The target was large ribosomal subunit protein uL24 from Ruegeria pomeroyi.

Target sequence: MAAKLRKGDKVVVLAGKDKGKEGTITSVDPKAGKAVVDGVNIAIRHTRQTQTSQGGRLPKALPIDLSNLALLDKNGKATRVGFRMEGDKKVRFAKTTGDVIDA

Starting minibinder sequence: SFRRKVERDLAHTQRMLRDTERKFDAGAPFDEVQDLAPDFLIAQHNSALSIKNYVEATGDPEAARIAREWSVEAKKQADAMERVRARLHARH

Folding the sequences together gives this model.
């Protein structure tokens, strides 16, 4: 598994209408090269009224390109992700701090 | 110091801009120049963070003035990168 960004990562948006917004990845589609980030790329969806829902306008976070996201390290800096072996396990680390991300 | 950190980050961002300009001027392929944009944006974000940290740590009126000067420099870097990207797309 060589994916640089994963569910649960803290990220910042690098470009587009949401540039500078920070959030947590809630899902990743590696084949499409996209991720959903909580509170980022929000669109309004109209939903129909049902027996359990009143319907109306509901915000929904839509997928955003992985190339527009960077991991945030413990200091709030945007960083590239590196890989190294710790024992027989390949781990991700933040290039800015050297800290392992997948503790 | 916080001041030296800002200066280093702005200098780093400037170097990334210049490297992108050099590759473009040398006629590098579209993808080679385009693929540098995320690295520049990372550097830009981190420069802005360093300026914010300086203002928070220093907290006097002089800090606000110098932070505005640094922000002007950062904007010039961003505008120059956008010009390179526009020229790249026009050439492509």
């Amino acid at each position: 598994m060589a994916a640089k960004l994963r569910k649960g990562d803290k990220v910042v948006v690098l470009a587009g209408k949401d540039k500078g917004k920070e959030g947590t990845i809630t899902s990743v589609d590696p084949k499409a090269g996209k991720a959903v980030v909580d509170g980022v790329n929000i669109a309004i969806r109209h939903t129909r009224q049902t027996q359990t829902s009143q319907g109306g306008r509901l915000p929904k976070a839509l997928p955003i390109d992985l190339s527009n996201l960077a991991l945030l390290d413990k200091n709030g800096k945007a960083t590239r992700v590196g890989f190294r072996m710790e024992g027989d396990k390949k781990v991700r680390f933040a290039k800015t701090t050297g800290d392992v991300i997948d503790a | 110091s916080f001041r030296r950190k800002v200066e280093r980050d702005l200098a780093h961002t400037q170097r990334m801009l210049r490297d992108t300009e050099r590759k473009f001027d040398a006629g590098a392929p579209f993808d080679e120049v385009q693929d540098l944009a995320p690295d520049f944006l990372i550097a830009q974000h981190n420069s802005a963070l360093s300026i914010k940290n300086y203002v928070e740590a220093t907290g006097d009126p002089e800090a606000a003035r110098i932070a505005r000067e640094w922000s002007v420099e950062a904007k010039k870097q961003a505008d120059a990168m956008e010009r390179v990207r526009a020229r790249l797309h026009a050439r492509h």

All structures and outcomes here were computed predictions, and none was tested by experiment.

The first variant carried L41N, which left predicted affinity about unchanged. Leu41, on the binder's second helix, had rested against the target's Leu14, and the polar asparagine kept that contact. A hydrogen bond from binder Gln44 to target Lys19 disappeared at no evident net cost. The starting design remained the running best.

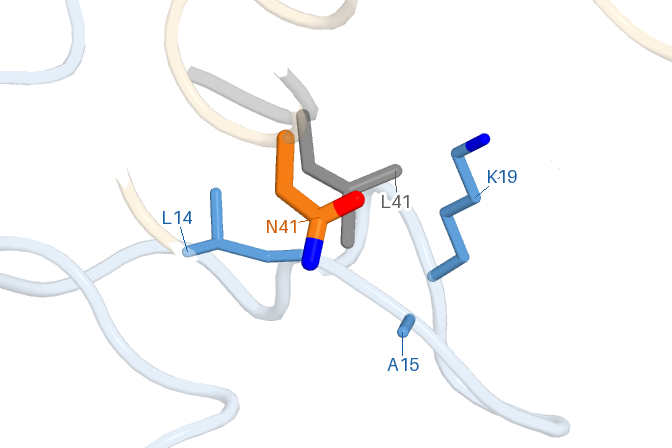
L41N beside target Leu14, Ala15 and Lys19, with the old side chain in gray, the new one in orange and target residues in blue. These views use one predicted model apiece and draw its polar contacts as dashes; a bond that most other predictions lack is treated as absent in the text.

Next to be evaluated was L49T, and the result was a looser predicted binder than the running best. Leu49, also on the second helix, had lain against target Gly76 and Lys77; with threonine, the binder could not be placed reliably. Threonine is shorter and less suited to a helix, so it may have lost reach or disturbed the backbone. Leucine stayed.

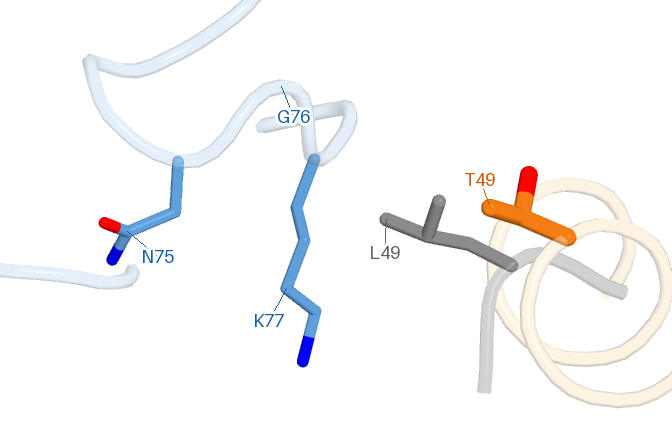
L49T beside target Asn75, Gly76 and Lys77.

H12R: a better binder, by prediction. Neither residue at this first-helix position kept steady contact with the target, so the effect was presumably indirect. Elsewhere, binder Leu41 gained contact with target Ala15, binder His45 with target Leu14, and binder Arg85 formed a hydrogen bond to target Ser67, while the bond from binder Gln44 to target Lys19 was lost. H12R was carried forward.

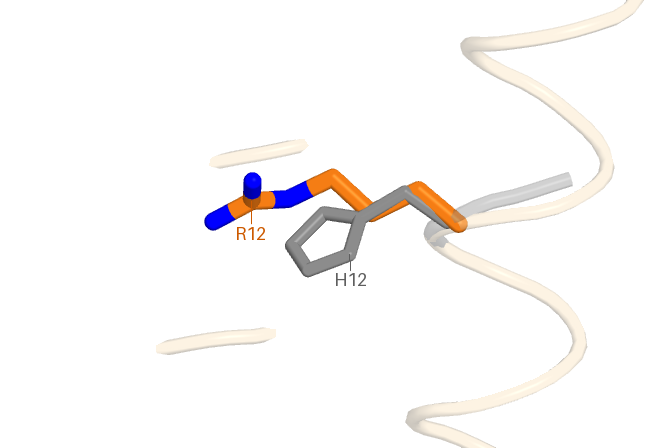
H12R, with the old binder laid onto the new pose and no target residue near enough to draw.

What I42Y did to this binder was to lower its predicted affinity sharply. Ile42, on the second helix, had nestled among target Leu14, Ala70, Ala78 and Arg80, and the tyrosine variant had no dependable binding mode. A site that accommodated a compact aliphatic side chain probably lacked room for a ring tipped with a hydroxyl. The mutation was dropped.

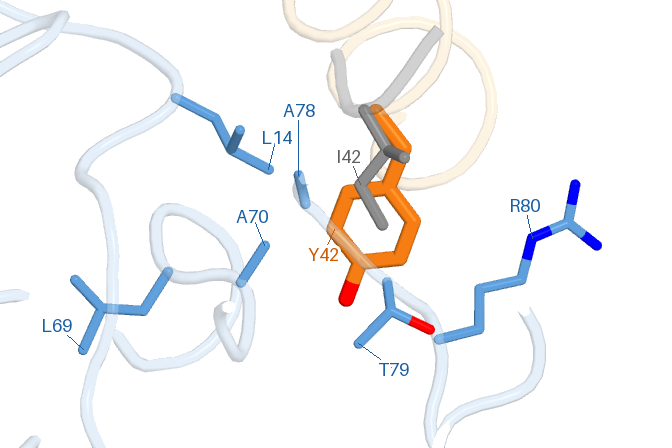
I42Y among target Leu14, Ala70, Ala78 and Arg80.

The pair D39E/N46W came under evaluation and gave a far looser modelled binder than the running best. On the second helix, Asp39 had formed a salt bridge with target Arg80, while Asn46 had sat against target Lys77 and Ala78 and hydrogen-bonded to the latter's backbone. No convincing complex remained. Glutamate preserved the charge, making the bulky tryptophan the likelier culprit, but this variant could not separate them. Neither was kept.

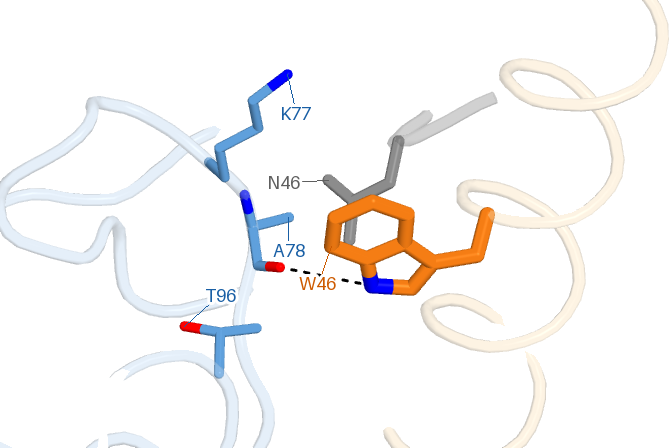
N46W beside target Lys77, Ala78 and Thr96.

N46I: a much worse predicted binder, and it too was discarded. Its position on the target was uncertain. Isoleucine is close to asparagine in size, but its side chain cannot hydrogen-bond to the backbone of target Ala78. This suggested that the amide mattered, although isoleucine's branched shape may also have fitted poorly.

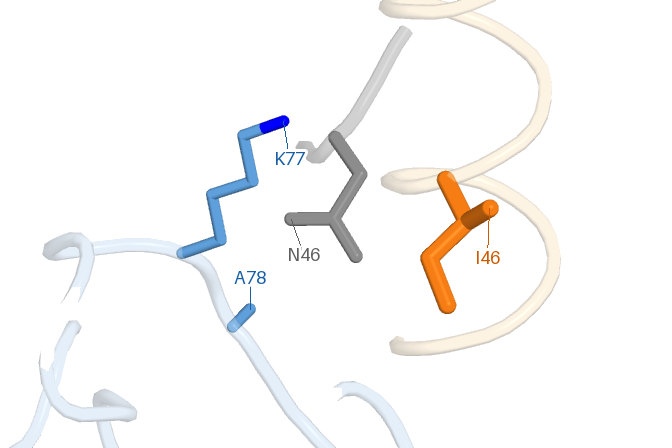
N46I beside target Lys77 and Ala78.

The effect of L41N/N46D was a steep fall in computed affinity, and the pair was set aside. Binder Leu41 had touched target Leu14 and Ala15, and binder Asn46 had bonded to the target's backbone, but the variant settled into no clear pose. Aspartate resembles asparagine in shape yet lacks its hydrogen-bond donor, which could explain the loss. L41N might have contributed as well.

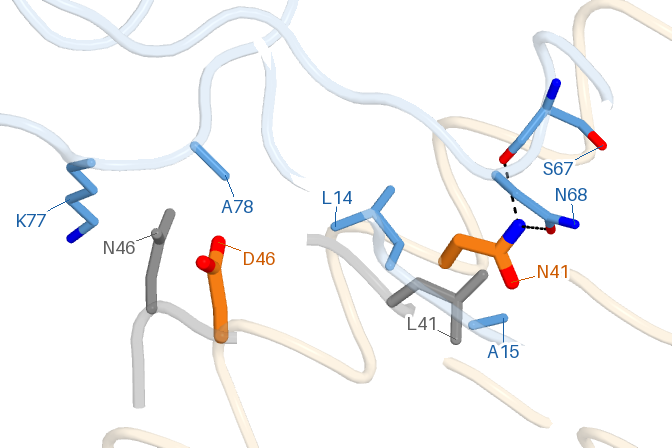
L41N/N46D with target Leu14, Ala15, Ser67, Asn68, Lys77 and Ala78.

When D39L was evaluated, the binder was predicted to hold the target far more loosely than the running best. Leucine removed the carboxylate that had paired with target Arg80, and no trustworthy placement emerged. The arginine seemed to need a polar partner here, at least in this version of the interface. Asp39 was retained.

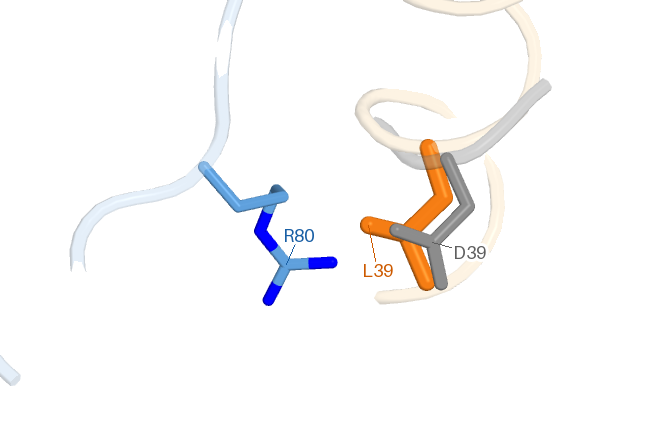
D39L near target Arg80, with the variant laid onto the earlier design's pose.

H45Y: better predicted binding. His45, on the second helix, had lain over target Val12, Leu14 and Ala78. Tyrosine kept those contacts and added a hydrogen bond to target Glu22. Either that bond or a larger ring covering the nonpolar patch could have supplied the gain. H45Y joined H12R in the running best.

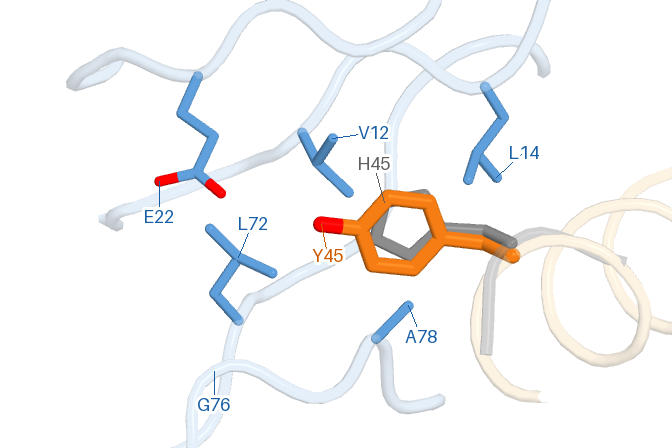
H45Y among target Val12, Leu14, Glu22 and Ala78.

Introducing Q34S/I42Q lowered expected affinity greatly. Along the second helix, Gln34 had only grazed target Ser67, whereas Ile42 had been seated against target Ala70, Ala78 and Arg80. The variant could not be positioned with confidence. Putting a polar amide in the isoleucine's largely nonpolar seat seemed the more damaging change, though neither mutation was tested alone. Both were dropped.

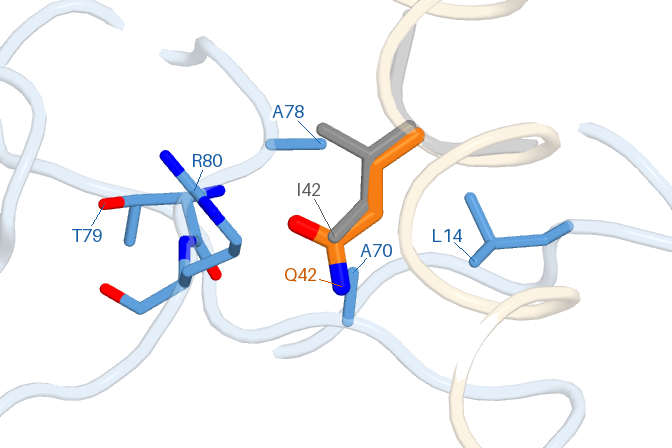
I42Q among target Leu14, Ala70, Ala78 and Arg80.

It was D9M that was evaluated next, giving a predicted binder about as tight as the running best. Neither aspartate nor methionine at this first-helix position made lasting contact with the target, which probably explained why removing a charge mattered so little. The mutation was not adopted.

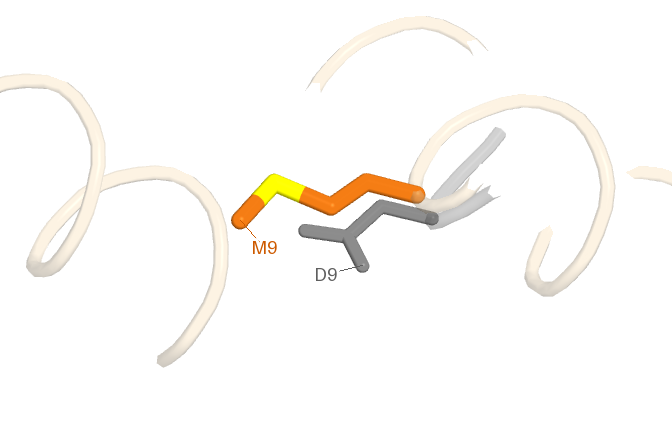
D9M, with no target residue close enough to draw.

A78R/R85K: a far worse binder in the prediction. On the third helix, the binder's own Ala78 had just brushed target Lys19, and its Arg85 had hydrogen-bonded to target Ser67 and Asn68. The variant gave no reliable complex. A new arginine near that lysine could have brought crowding or charge repulsion, and lysine at position 85 may not have reproduced arginine's bonds. The causes stayed entangled, and the running best stood.

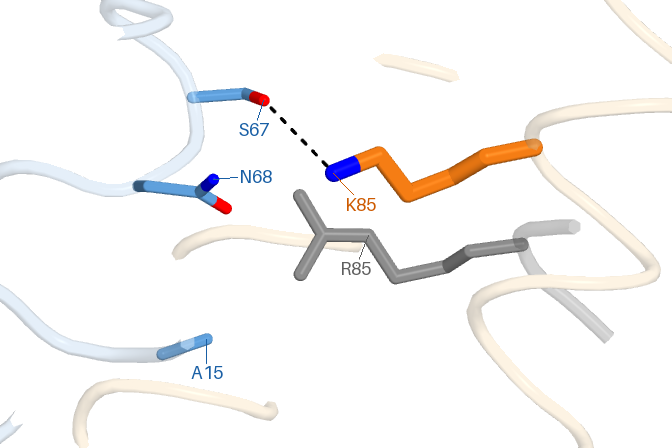
R85K near target Ala15, Ser67 and Asn68.

Applied to the binder now carrying H12R/H45Y, L41N lowered predicted affinity sharply and was rejected. Leucine had contacted target Leu14 and Ala15, while asparagine reached only Leu14. The starting design, where this mutation was neutral, had no Ala15 contact to lose. That may have been part of the difference, although so small a change hardly explained the size of the drop.

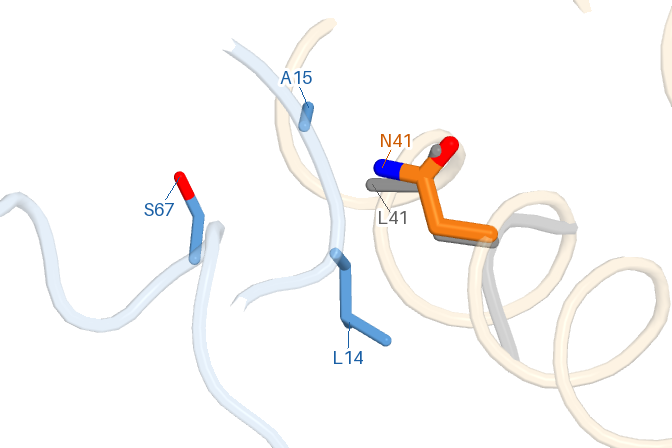
L41N beside target Leu14, Ala15 and Ser67.

Evaluation of P38L/Y45F yielded a tighter modelled binder than the running best. Binder Pro38 had scarcely reached target Ser67 and Arg80; leucine leaned against Arg80 and may also have steadied the second helix by restoring the backbone NH that proline lacks. Binder Phe45 gave up the bond to target Glu22 but kept target Val12, Leu14 and Ala78 and reached Leu72. Elsewhere, binder Asp35 gained a salt bridge with target Arg80, and binder Leu41 lost target Ala15. Neither mutation could be credited alone, but the tyrosine hydroxyl was evidently dispensable in this setting. Both were carried forward.

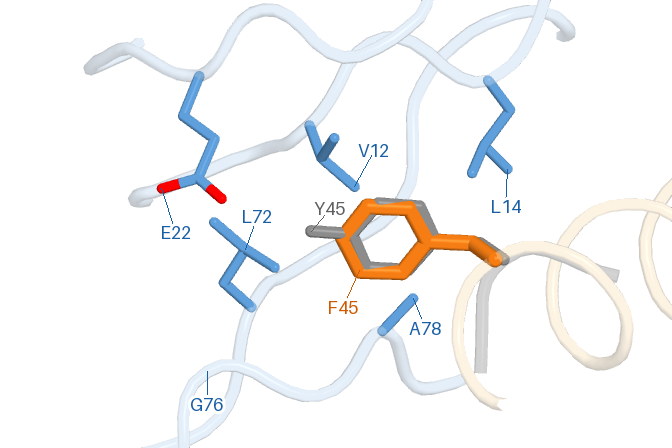
Y45F among target Val12, Leu14, Glu22, Leu72 and Ala78.

L41N/R85S: a better predicted binder. Asn41 kept leucine's contact with target Leu14 and added hydrogen bonds to the target's Ser67 backbone and Asn68. Those residues had been the partners of binder Arg85, whereas the small Ser85 only skimmed target Asp65 and Ser67. Binder Phe30 also came against target Gly33, and binder Gln34 bonded to that glycine's backbone and to target Asp65.

Plausibly, removing the arginine freed polar groups for Asn41, which had not helped while Arg85 was present. That remained an inference, since R85S was never tried alone and P38L/Y45F had arrived in the meantime. The pair entered the running best.

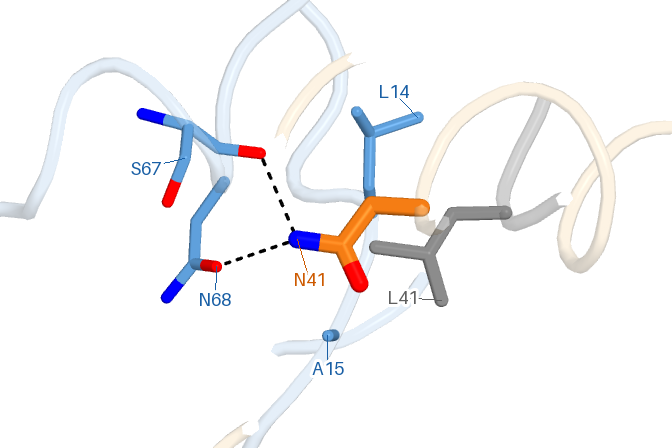
L41N with target Leu14, Ala15, Ser67 and Asn68.

H89Y kept this binder's computed affinity essentially unchanged. His89, on the third helix, had rested against target Lys34 and Asp65 and hydrogen-bonded to the aspartate. Tyrosine held the same packing but bonded to the backbone of target Gly33 instead, apparently an even trade. Histidine stayed.

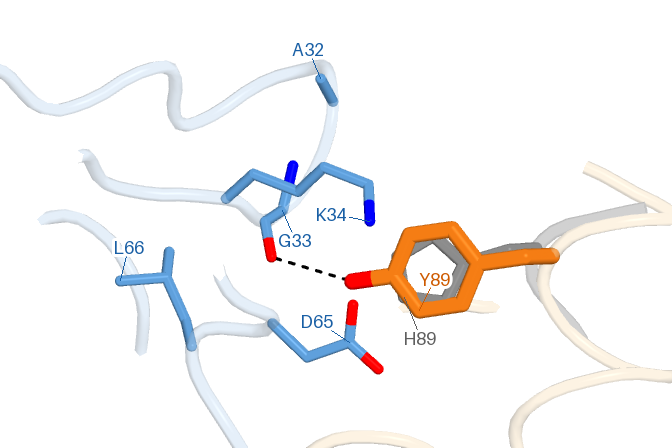
H89Y beside target Gly33, Lys34 and Asp65.

With D39N under evaluation, the binder was expected to be about as tight as the running best. The salt bridge to target Arg80 became a hydrogen bond with some packing, while binder Leu38 lost its contact with that arginine. Set beside D39L, this suggested that polarity could suffice without charge, perhaps helped by binder Asp35, which by now also paired with Arg80. Asp39 was kept.

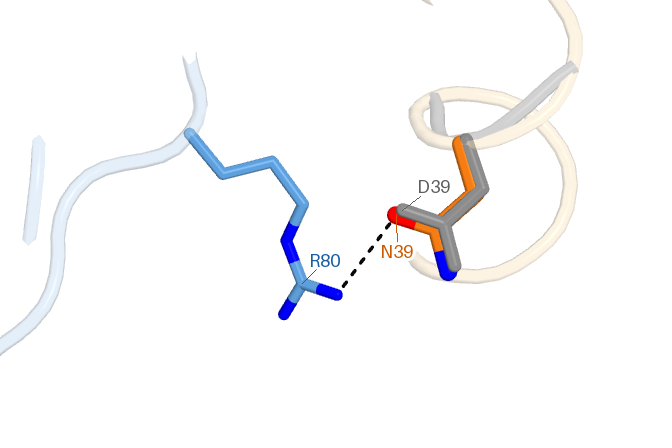
D39N beside target Arg80.

N41I/F45N: a far worse predicted binder. Binder Asn41 had touched target Leu14 and hydrogen-bonded to the target's Ser67 backbone and Asn68, while binder Phe45 had covered target Val12, Leu14 and Ala78. The variant found no dependable place on the target. Isoleucine's side chain cannot make those hydrogen bonds, and a small polar amide at position 45 probably covered the nonpolar patch poorly. Either mutation or both could have caused the loss, and neither was kept.

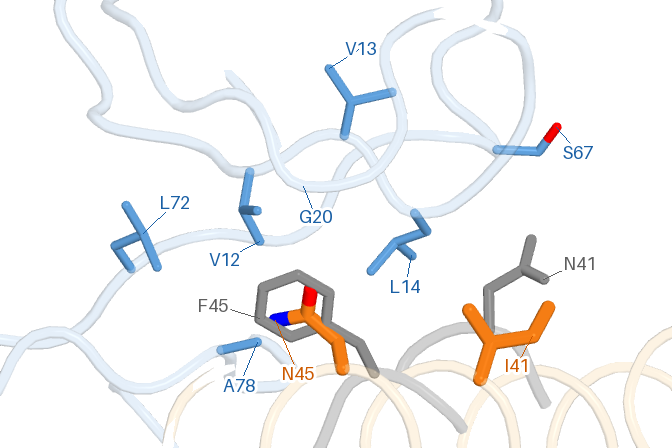
N41I/F45N among target Val12, Leu14, Ser67, Leu72 and Ala78.

D35M left this binder's predicted affinity about where it was. Asp35, on the second helix, had touched target Met1 and Ala2, bonded to the Ala2 backbone and formed a salt bridge with target Arg80. Methionine simply lay against Ala2 and Arg80, and binder Leu38 lost its arginine contact. Nonpolar packing may have offset the missing bonds while binder Asp39 still supplied a countercharge. The mutation was not taken up.

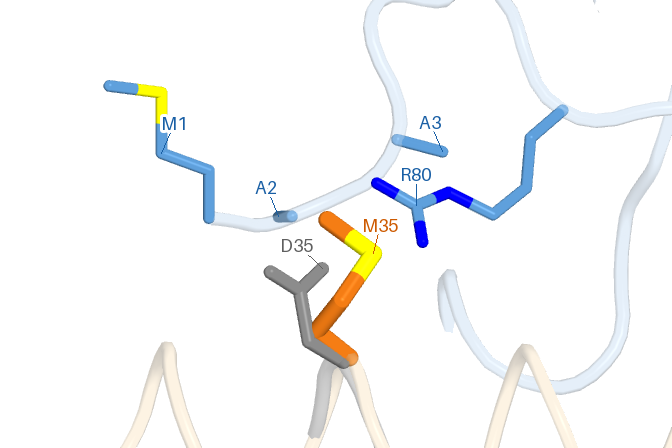
D35M near target Met1, Ala2, Ala3 and Arg80.

The best design overall carried H12R/P38L/L41N/H45F/R85S. It was predicted to bind far better than the start, with a confidently modelled interface.

Final sequence: SFRRKVERDLARTQRMLRDTERKFDAGAPFDEVQDLALDFNIAQFNSALSIKNYVEATGDPEAARIAREWSVEAKKQADAMERVSARLHARH

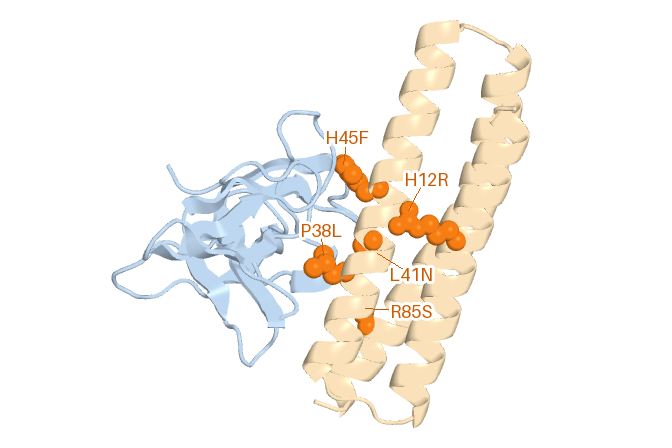
The whole final complex, with the target in pale blue, the binder in pale orange and side chains that differ from the start as orange spheres.

The predictions favored a binder whose second helix carried most of the interface. At its center they preferred a compact hydrophobic Ile42 against target Ala70, Ala78 and Arg80, and a phenylalanine or tyrosine at position 45 over target Val12 and Leu14. Next to these they favored the amide of Asn46 bonding to the target's Ala78 backbone, and Leu49 against target Lys77. Around target Arg80, the best design offered Leu38, Asp35 and Asp39, with methionine tolerated at 35 or asparagine at 39. Binder Phe30, Gln34 and His89 extended the interface toward target Gly33, Lys34 and Asp65, and binder Arg12 helped without steady contact.

Position 41 depended on its surroundings: leucine was as good or better while the binder had Arg85, and asparagine was favored only together with Ser85. The changes to avoid, by these predictions, were tyrosine at 42, isoleucine at 46, leucine at 39 and threonine at 49. Less certainly, because they were tried only in pairs, the same went for glutamine at 42, tryptophan or aspartate at 46, and the individual mutations in A78R/R85K and N41I/F45N.